# Changing a minibinder against an IS30 family transposase

The starting design is a 73-residue minibinder that lays two helices across strands and loops of its target, an IS30 family transposase from Lactobacillales, or possibly one domain of it. All structures and binding outcomes here are computed, not measured.

Target sequence: MDQRCPDVLSREEFGHWELDLVIGKKTKGEPCLITLVERKTRKFLTKKTWKWDADSIVKSVKKVILKEGQACFKTLTTDNGSEFSKLSQLEYALKDLEVFFAHA

Starting design: SEERKERIFSLFDFLQKLNDEASKKKGVDAKEQKRLLKELMDFMEEQIKKYGKSLSKEELKKLAKEFVKKKYQ

Here is the predicted structure of the unmutated complex.
């Protein structure tokens, strides 16, 4: 768990992730890949998701965070897509995580 | 269909690993890595649509490797 968080970076500098989707077929409900890119290190994580919808996406993001270690995630930033509409639930479920919705 | 979704879904781990390995060898940044992963995903959906069940999973993996090789030269 601690090996996933670079100890050499200050706590303030690490843990800020950009969340996005890679979609093969651009149809709602289709399988997709969630991508997470850490802002400072550019660490690239993916998680396959059976359905392109808000419920499935929030579940998949939670799984990635728990697998990598909750301490590695301070913020998630994503766009205003409807598929991300339930991500704020993670702030409720996971201590000290903040979710931000940015405009491209 | 459900079967088509299962075929592409079962390939995702292979595709992301293939893309990650190729991206590290070429030294591309995360933005370019994500763009190329999308191109690979689009290509694979097209192959599954075009050939249906006539291509095995291993044949689809071979096509993916050839696609990535051409994209990275």
């Amino acid at each position: 768990m601690d090996q996933r968080c670079p100890d050499v970076l200050s706590r303030e500098e690490f843990g800020h992730w950009e969340l996005d989707l890679v979609i093969g077929k651009k149809t709602k409900g289709e399988p997709c890949l969630i991508t997470l890119v850490e802002r400072k290190t550019r660490k690239f994580l993916t998680k396959k998701t059976w359905k392109w919808d808000a419920d499935s996406i929030v579940k998949s993001v939670k799984k990635v965070i728990l697998k990598e270690g909750q301490a590695c995630f301070k913020t998630l930033t994503t766009d205003n897509g409807s598929e991300f509409s339930k991500l704020s639930q993670l702030e409720y479920a996971l201590k000290d995580l903040e979710v931000f919705f940015a405009h491209a | 269909s459900e079967e088509r979704k299962e075929r592409i879904f079962s390939l995702f781990d292979f595709l992301q690993k293939l893309n990650d390995e190729a991206s590290k060898k070429k030294g591309v940044d995360a933005k370019e890595q994500k763009r190329l992963l999308k191109e690979l995903m689009d290509f694979m959906e097209e192959q599954i649509k075009k050939y249906g069940k006539s291509l095995s999973k291993e044949e689809l993996k071979k096509l993916a490797k050839e696609f990535v090789k051409k994209k990275y030269q």

On the binder's first helix, Phe9 and Phe12 lie around target Pro31, and Asp13 forms a salt bridge with target Lys48. On the second, Leu37 and Met41 cover target Val22 and Leu33, while Lys34 pairs with target Asp20. Each trial changes the best design so far, called the parent sequence.

## Trial 1: Q16I

When Q16I is applied, contact with the target should strengthen. Gln16, on the binder's first helix, hydrogen-bonds to target Thr46. Isoleucine gives up that bond but rests against both Thr46 and Leu33, suggesting that nonpolar contact is worth more here. The change is carried forward.

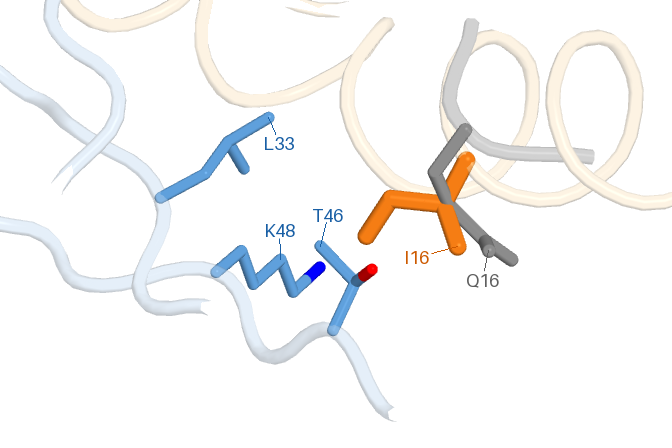
Q16I beside target Leu33, Thr46 and Lys48, with the old side chain gray, the new one orange and target residues blue. Throughout, dashed lines are the polar contacts of just the one model drawn; the text goes by what most predictions agree on, which may be fewer bonds.

## Trial 2: E45M

Introducing E45M sharply lowers predicted affinity. Second-helix Glu45 touches target Gly24 and sits near the like-charged Glu30. Methionine removes that repulsion and reaches Pro31 instead, but binder Arg4 and Lys5 both lose target Glu30. Those losses, including a salt bridge, may outweigh the gain.

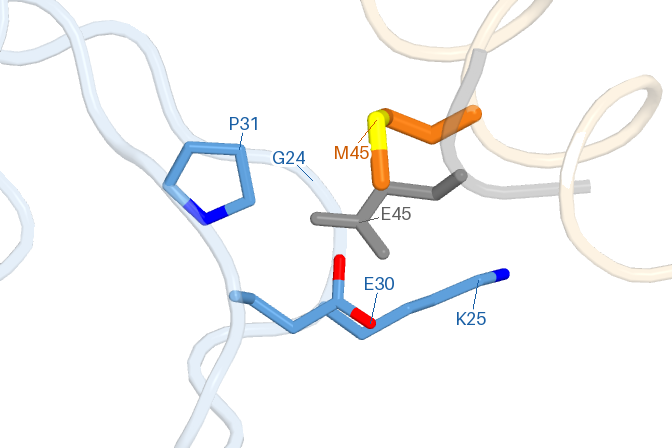
E45M with target Gly24, Lys25, Glu30 and Pro31.

## Trial 3: Q33R

For Q33R, the prediction is much weaker binding than the parent sequence. Second-helix Gln33 lies against target Phe44. With the longer, charged arginine, the binder cannot be placed reliably, so there are no new contacts to interpret.

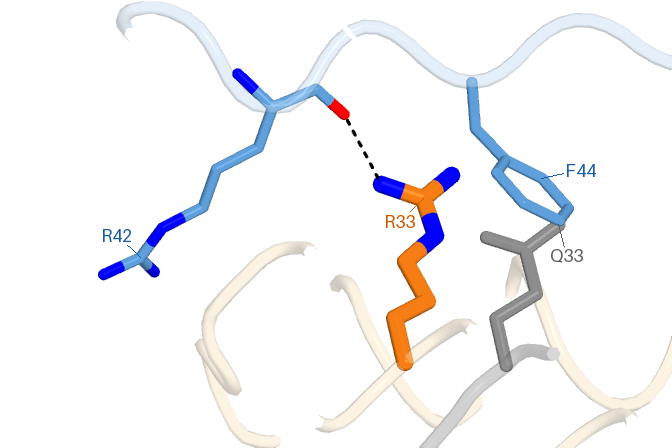
Q33R with target Arg42 and Phe44.

## Trial 4: K26Y

Judged against the parent sequence, K26Y confers improved predicted binding. Neither lysine nor tyrosine at this first-helix position touches the target consistently. Elsewhere, binder Met41 gains target Ile23 while binder Ile8 loses target Pro31. The contacts do not clearly explain the improvement. The change is kept.

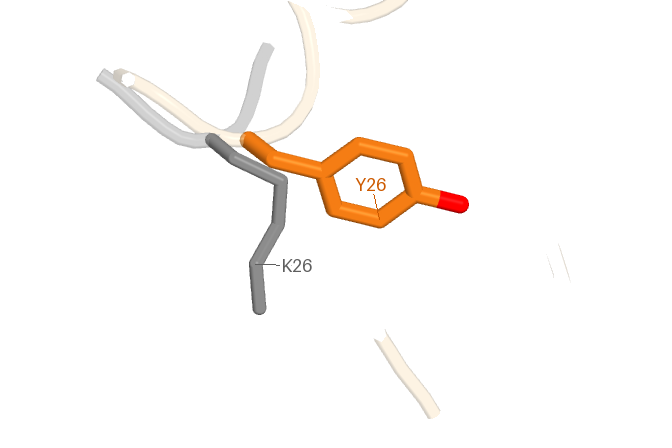
K26Y, with no target residue near enough to draw.

## Trial 5: I16V

The interface with I16V is likely worse than that of the parent sequence. Valine still meets target Leu33 and Thr46, but with one carbon fewer than isoleucine it probably fills the space less completely.

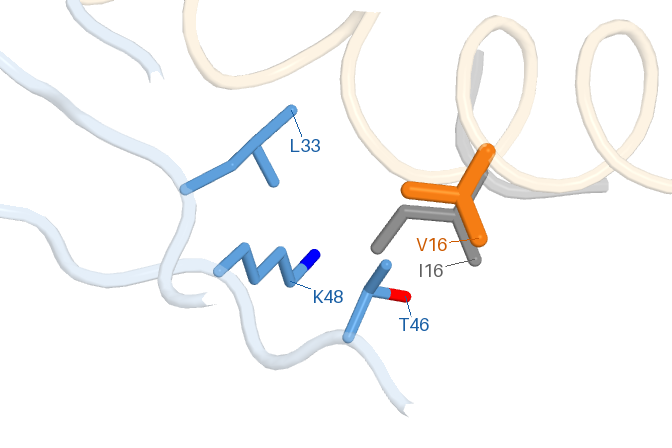
I16V with target Leu33, Thr46 and Lys48.

## Trial 6: I8Y

With I8Y, the binder should hold the target more tightly. In the parent sequence, first-helix Ile8 has no persistent contact, whereas tyrosine reaches target Pro31, and aromatic rings often sit well against proline. Binder Asp42 also gains a hydrogen bond to the backbone of target Lys25, although binder Leu37 slips off target Val22. The ring and the new bond may both help. The parent sequence now carries Q16I+K26Y+I8Y.

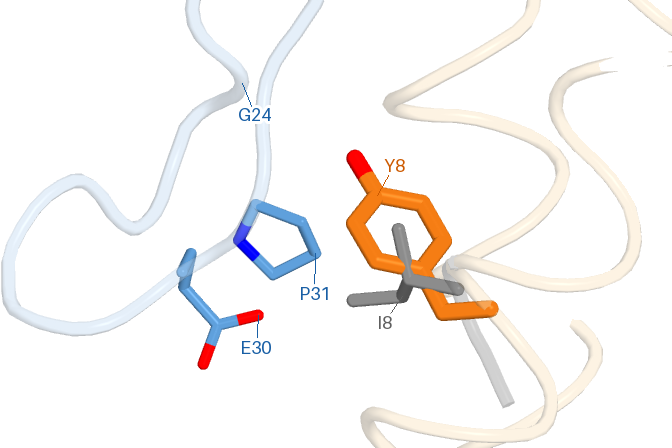
I8Y with target Gly24, Glu30 and Pro31.

## Trial 7: Q33F

Introducing Q33F greatly reduces predicted affinity. Phenylalanine touches target Phe44 as glutamine does, but binder Lys38 and Asp42 lose their hydrogen bonds to the backbone of target Ile23 and Lys25. Binder Tyr8 picks up a bond to that Lys25 backbone, apparently without compensating. The ring may shift how the second helix sits.

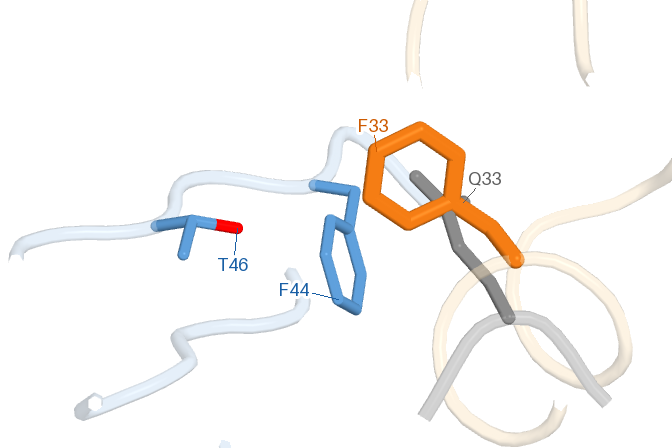
Q33F with target Phe44 and Thr46.

## Trial 8: F9L

F9L is predicted to bind far more weakly than the parent sequence. First-helix Phe9 touches target Pro31, Lys48, Thr49 and Trp50. Leucine leaves the binder without a dependable modelled position, suggesting that this patch needs a broad ring and not just any hydrophobic group.

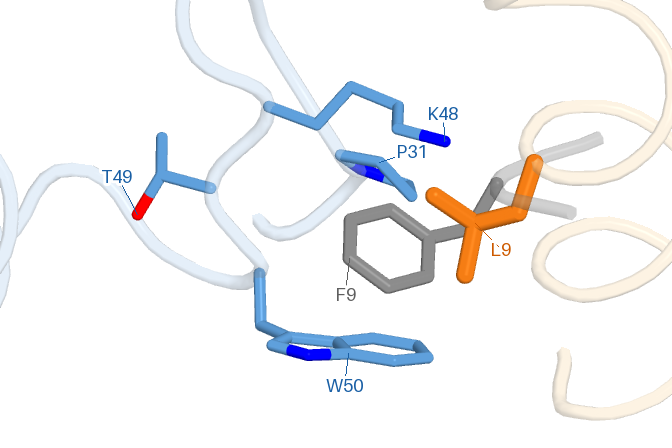
F9L with target Pro31, Lys48, Thr49 and Trp50.

## Trial 9: I16L

Compared with the parent sequence, I16L confers greatly diminished predicted binding. Leucine keeps isoleucine's contacts with target Leu33 and Thr46, yet the backbone hydrogen bonds made by binder Lys38 and Asp42 disappear. The two side chains are the same size but branch differently, so shape seems to matter as well as bulk.

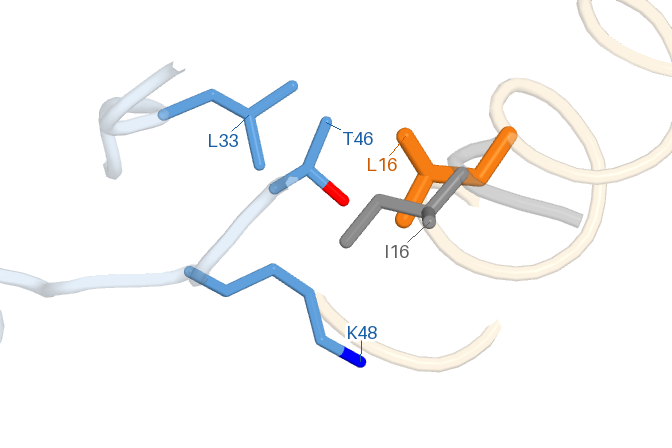
I16L with target Leu33, Thr46 and Lys48.

## Trial 10: Q33N

The interface with Q33N is likely far worse. Asparagine keeps glutamine's amide but is one carbon shorter and no longer stays against target Phe44. Binder Ala30 also loses target Val37. With arginine and phenylalanine faring badly too, the position seems to favor glutamine's combination of reach, slimness and neutrality.

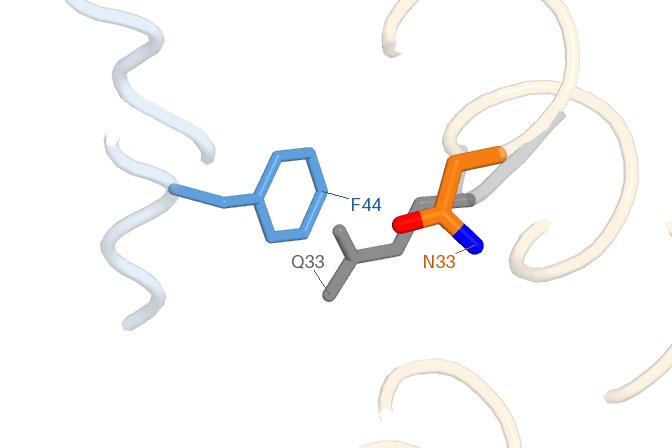
Q33N with target Phe44.

## Trial 11: K38Y

When K38Y is applied, binding should weaken greatly. Second-helix Lys38 lies along target Val22 and hydrogen-bonds to the backbone of Ile23. The tyrosine variant yields no trustworthy arrangement with the target, perhaps because a rigid ring cannot reproduce lysine's flexible approach to that backbone.

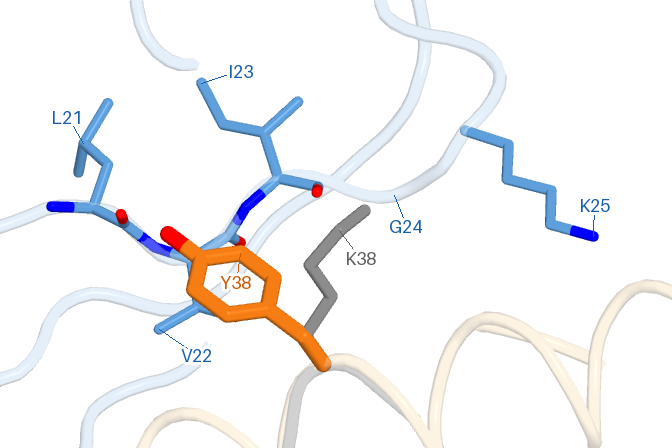
K38Y overlaid on the parent sequence's pose, with target Val22, Ile23 and Gly24.

## Trial 12: K24A

Introducing K24A keeps predicted affinity about the same. Neither side chain at this first-helix position has a lasting target contact, which fits the outcome. Binder Leu37 regains target Val22, while binder Glu45 approaches the like-charged target Glu30. The change is not kept.

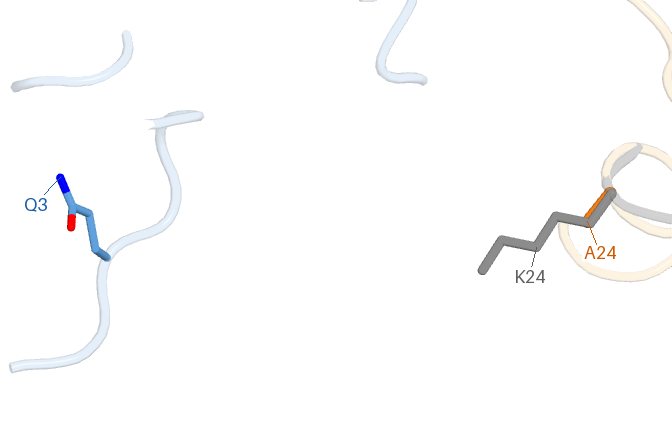
K24A with target Gln3.

## Trial 13: K34E

For K34E, the prediction is much weaker binding. Second-helix Lys34 forms a salt bridge with target Asp20 and leans on Phe44. The glutamate variant cannot be positioned with confidence, plausibly because an attraction to Asp20 becomes a repulsion.

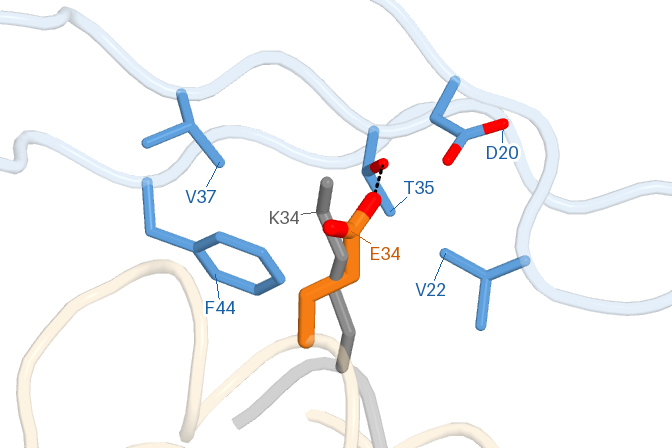
K34E with target Asp20, Val22, Thr35, Val37 and Phe44.

## Trial 14: F9T

Against the parent sequence, F9T confers far poorer predicted binding. Where phenylalanine spans the patch from target Pro31 to Trp50, threonine only grazes Lys48 and Trp50. Binder Arg4 also loses its salt bridge with target Glu30. As with leucine, a smaller side chain seems unable to replace the ring.

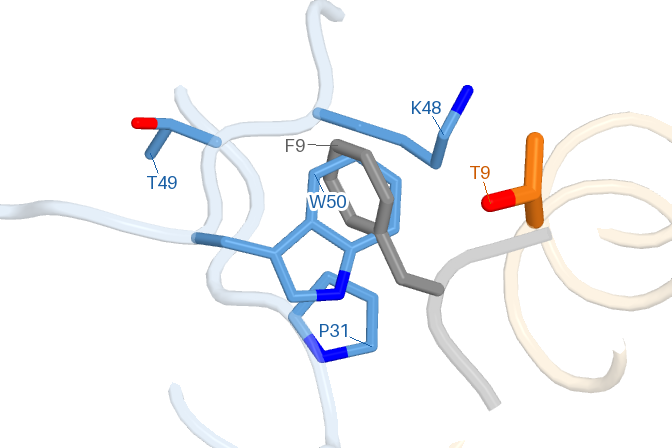
F9T with target Pro31, Lys48, Thr49 and Trp50.

## Trial 15: K34P

The interface with K34P is likely much worse. Proline touches target Asp20 and Val37 but cannot form lysine's salt bridge, and it tends to distort helices. Farther away, binder Lys5 loses target Pro31 and binder Glu6 loses target Trp50, suggesting that the whole binder shifts.

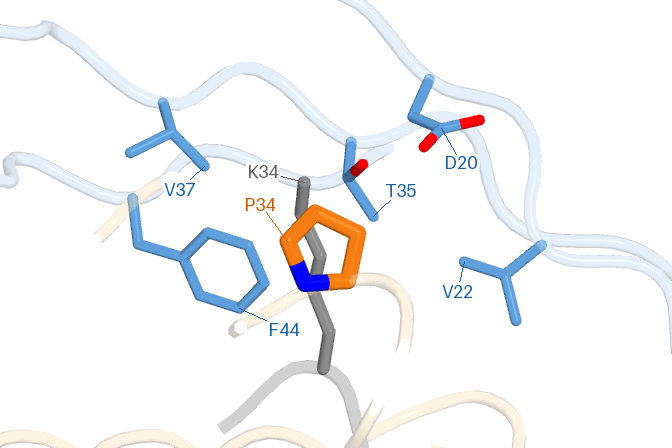
K34P with target Asp20, Val37 and Phe44.

## Trial 16: E46V

With E46V, the hold on the target should loosen. In the parent sequence, second-helix Glu46 forms a salt bridge with target Lys25. Valine makes no regular contact, and binder Asp42 loses Lys25 as well. The two acidic residues may secure this loop together.

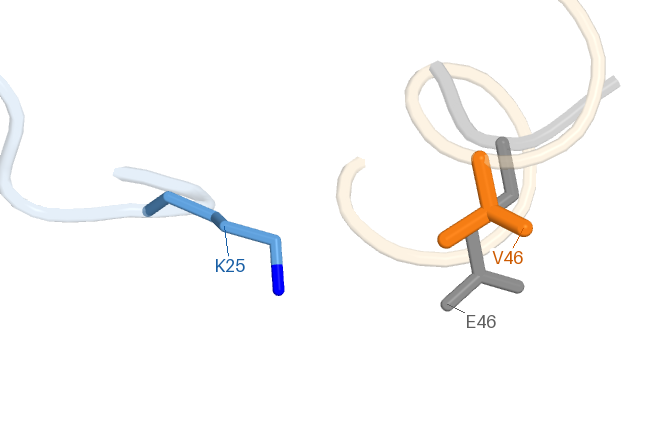
E46V with target Lys25.

## Trial 17: K34F

Introducing K34F steeply lowers predicted affinity. Phenylalanine touches target Asp20, Val22 and Thr35, but the salt bridge is gone, as is binder Lys38's bond to the target Ile23 backbone. Glutamate, proline and phenylalanine all remove the positive charge facing Asp20, which is the simplest shared explanation.

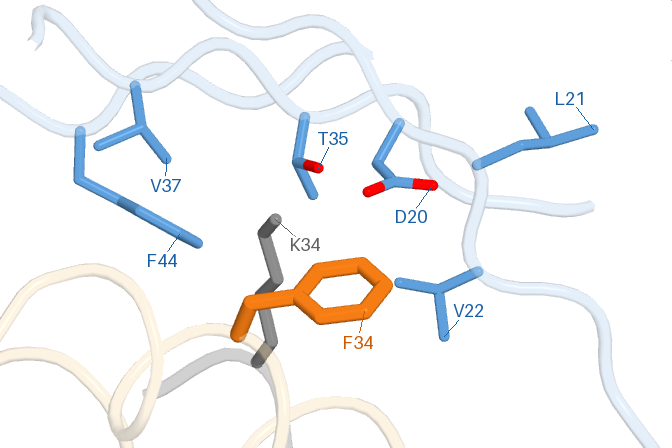
K34F with target Asp20, Val22, Thr35 and Phe44.

## Trial 18: D13E

D13E is predicted to bind far more weakly than the parent sequence. First-helix Asp13 lies against target Lys48 and forms a salt bridge with it. Glutamate keeps the charge, yet no reliable complex emerges. Its extra carbon may spoil the spacing, though there are no contacts to confirm this.

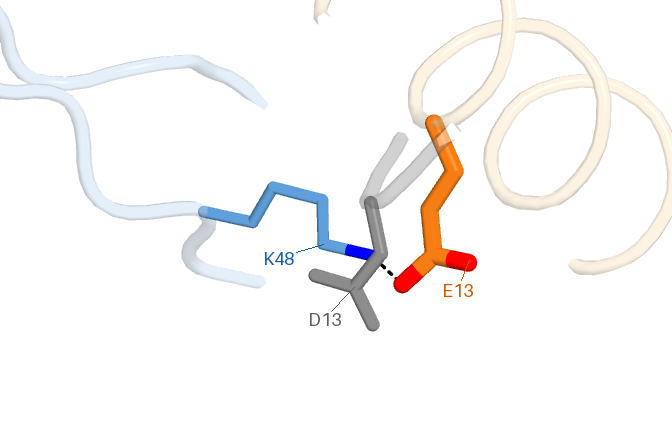
D13E with target Lys48.

## The resulting design

The best design carries I8Y+Q16I+K26Y. It is predicted to bind far better than the starting design, and its interface is modelled with confidence.

Final sequence: SEERKERYFSLFDFLIKLNDEASKKYGVDAKEQKRLLKELMDFMEEQIKKYGKSLSKEELKKLAKEFVKKKYQ

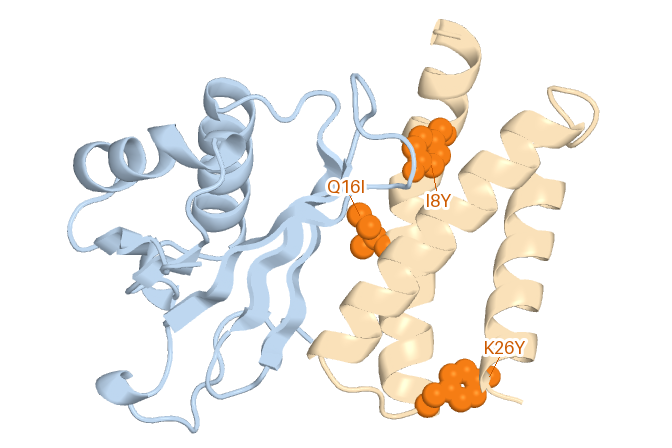
The final complex, with the target pale blue, the binder pale orange and side chains that differ from the start as orange spheres.

## What this target wants from a binder

On the binder's first helix, the predictions favor aromatic rings around target Pro31: tyrosine at position 8 and phenylalanine at 9, alongside the untested Phe12. Position 13 favors aspartate opposite target Lys48. Position 16 favors isoleucine against target Leu33 and Thr46, ahead of glutamine, valine or leucine. Tyrosine at 26 is also favored, for reasons the contacts leave open.

On the second helix, they favor glutamine at 33 against target Phe44, lysine at 34 opposite target Asp20, and lysine at 38 reaching the target Ile23 backbone. Glu46 and the untested Asp42 engage target Lys25, while Leu37 and Met41, also untested, cover target Leu33.

The predictions argue against shrinking Phe9, removing the charges at 34 or 46, placing the tested rings at 33 or 38, or swapping Glu45 for methionine. They also discourage assuming that similar residues are interchangeable: I16L, Q33N and D13E all preserve side-chain chemistry, yet each greatly weakens predicted binding.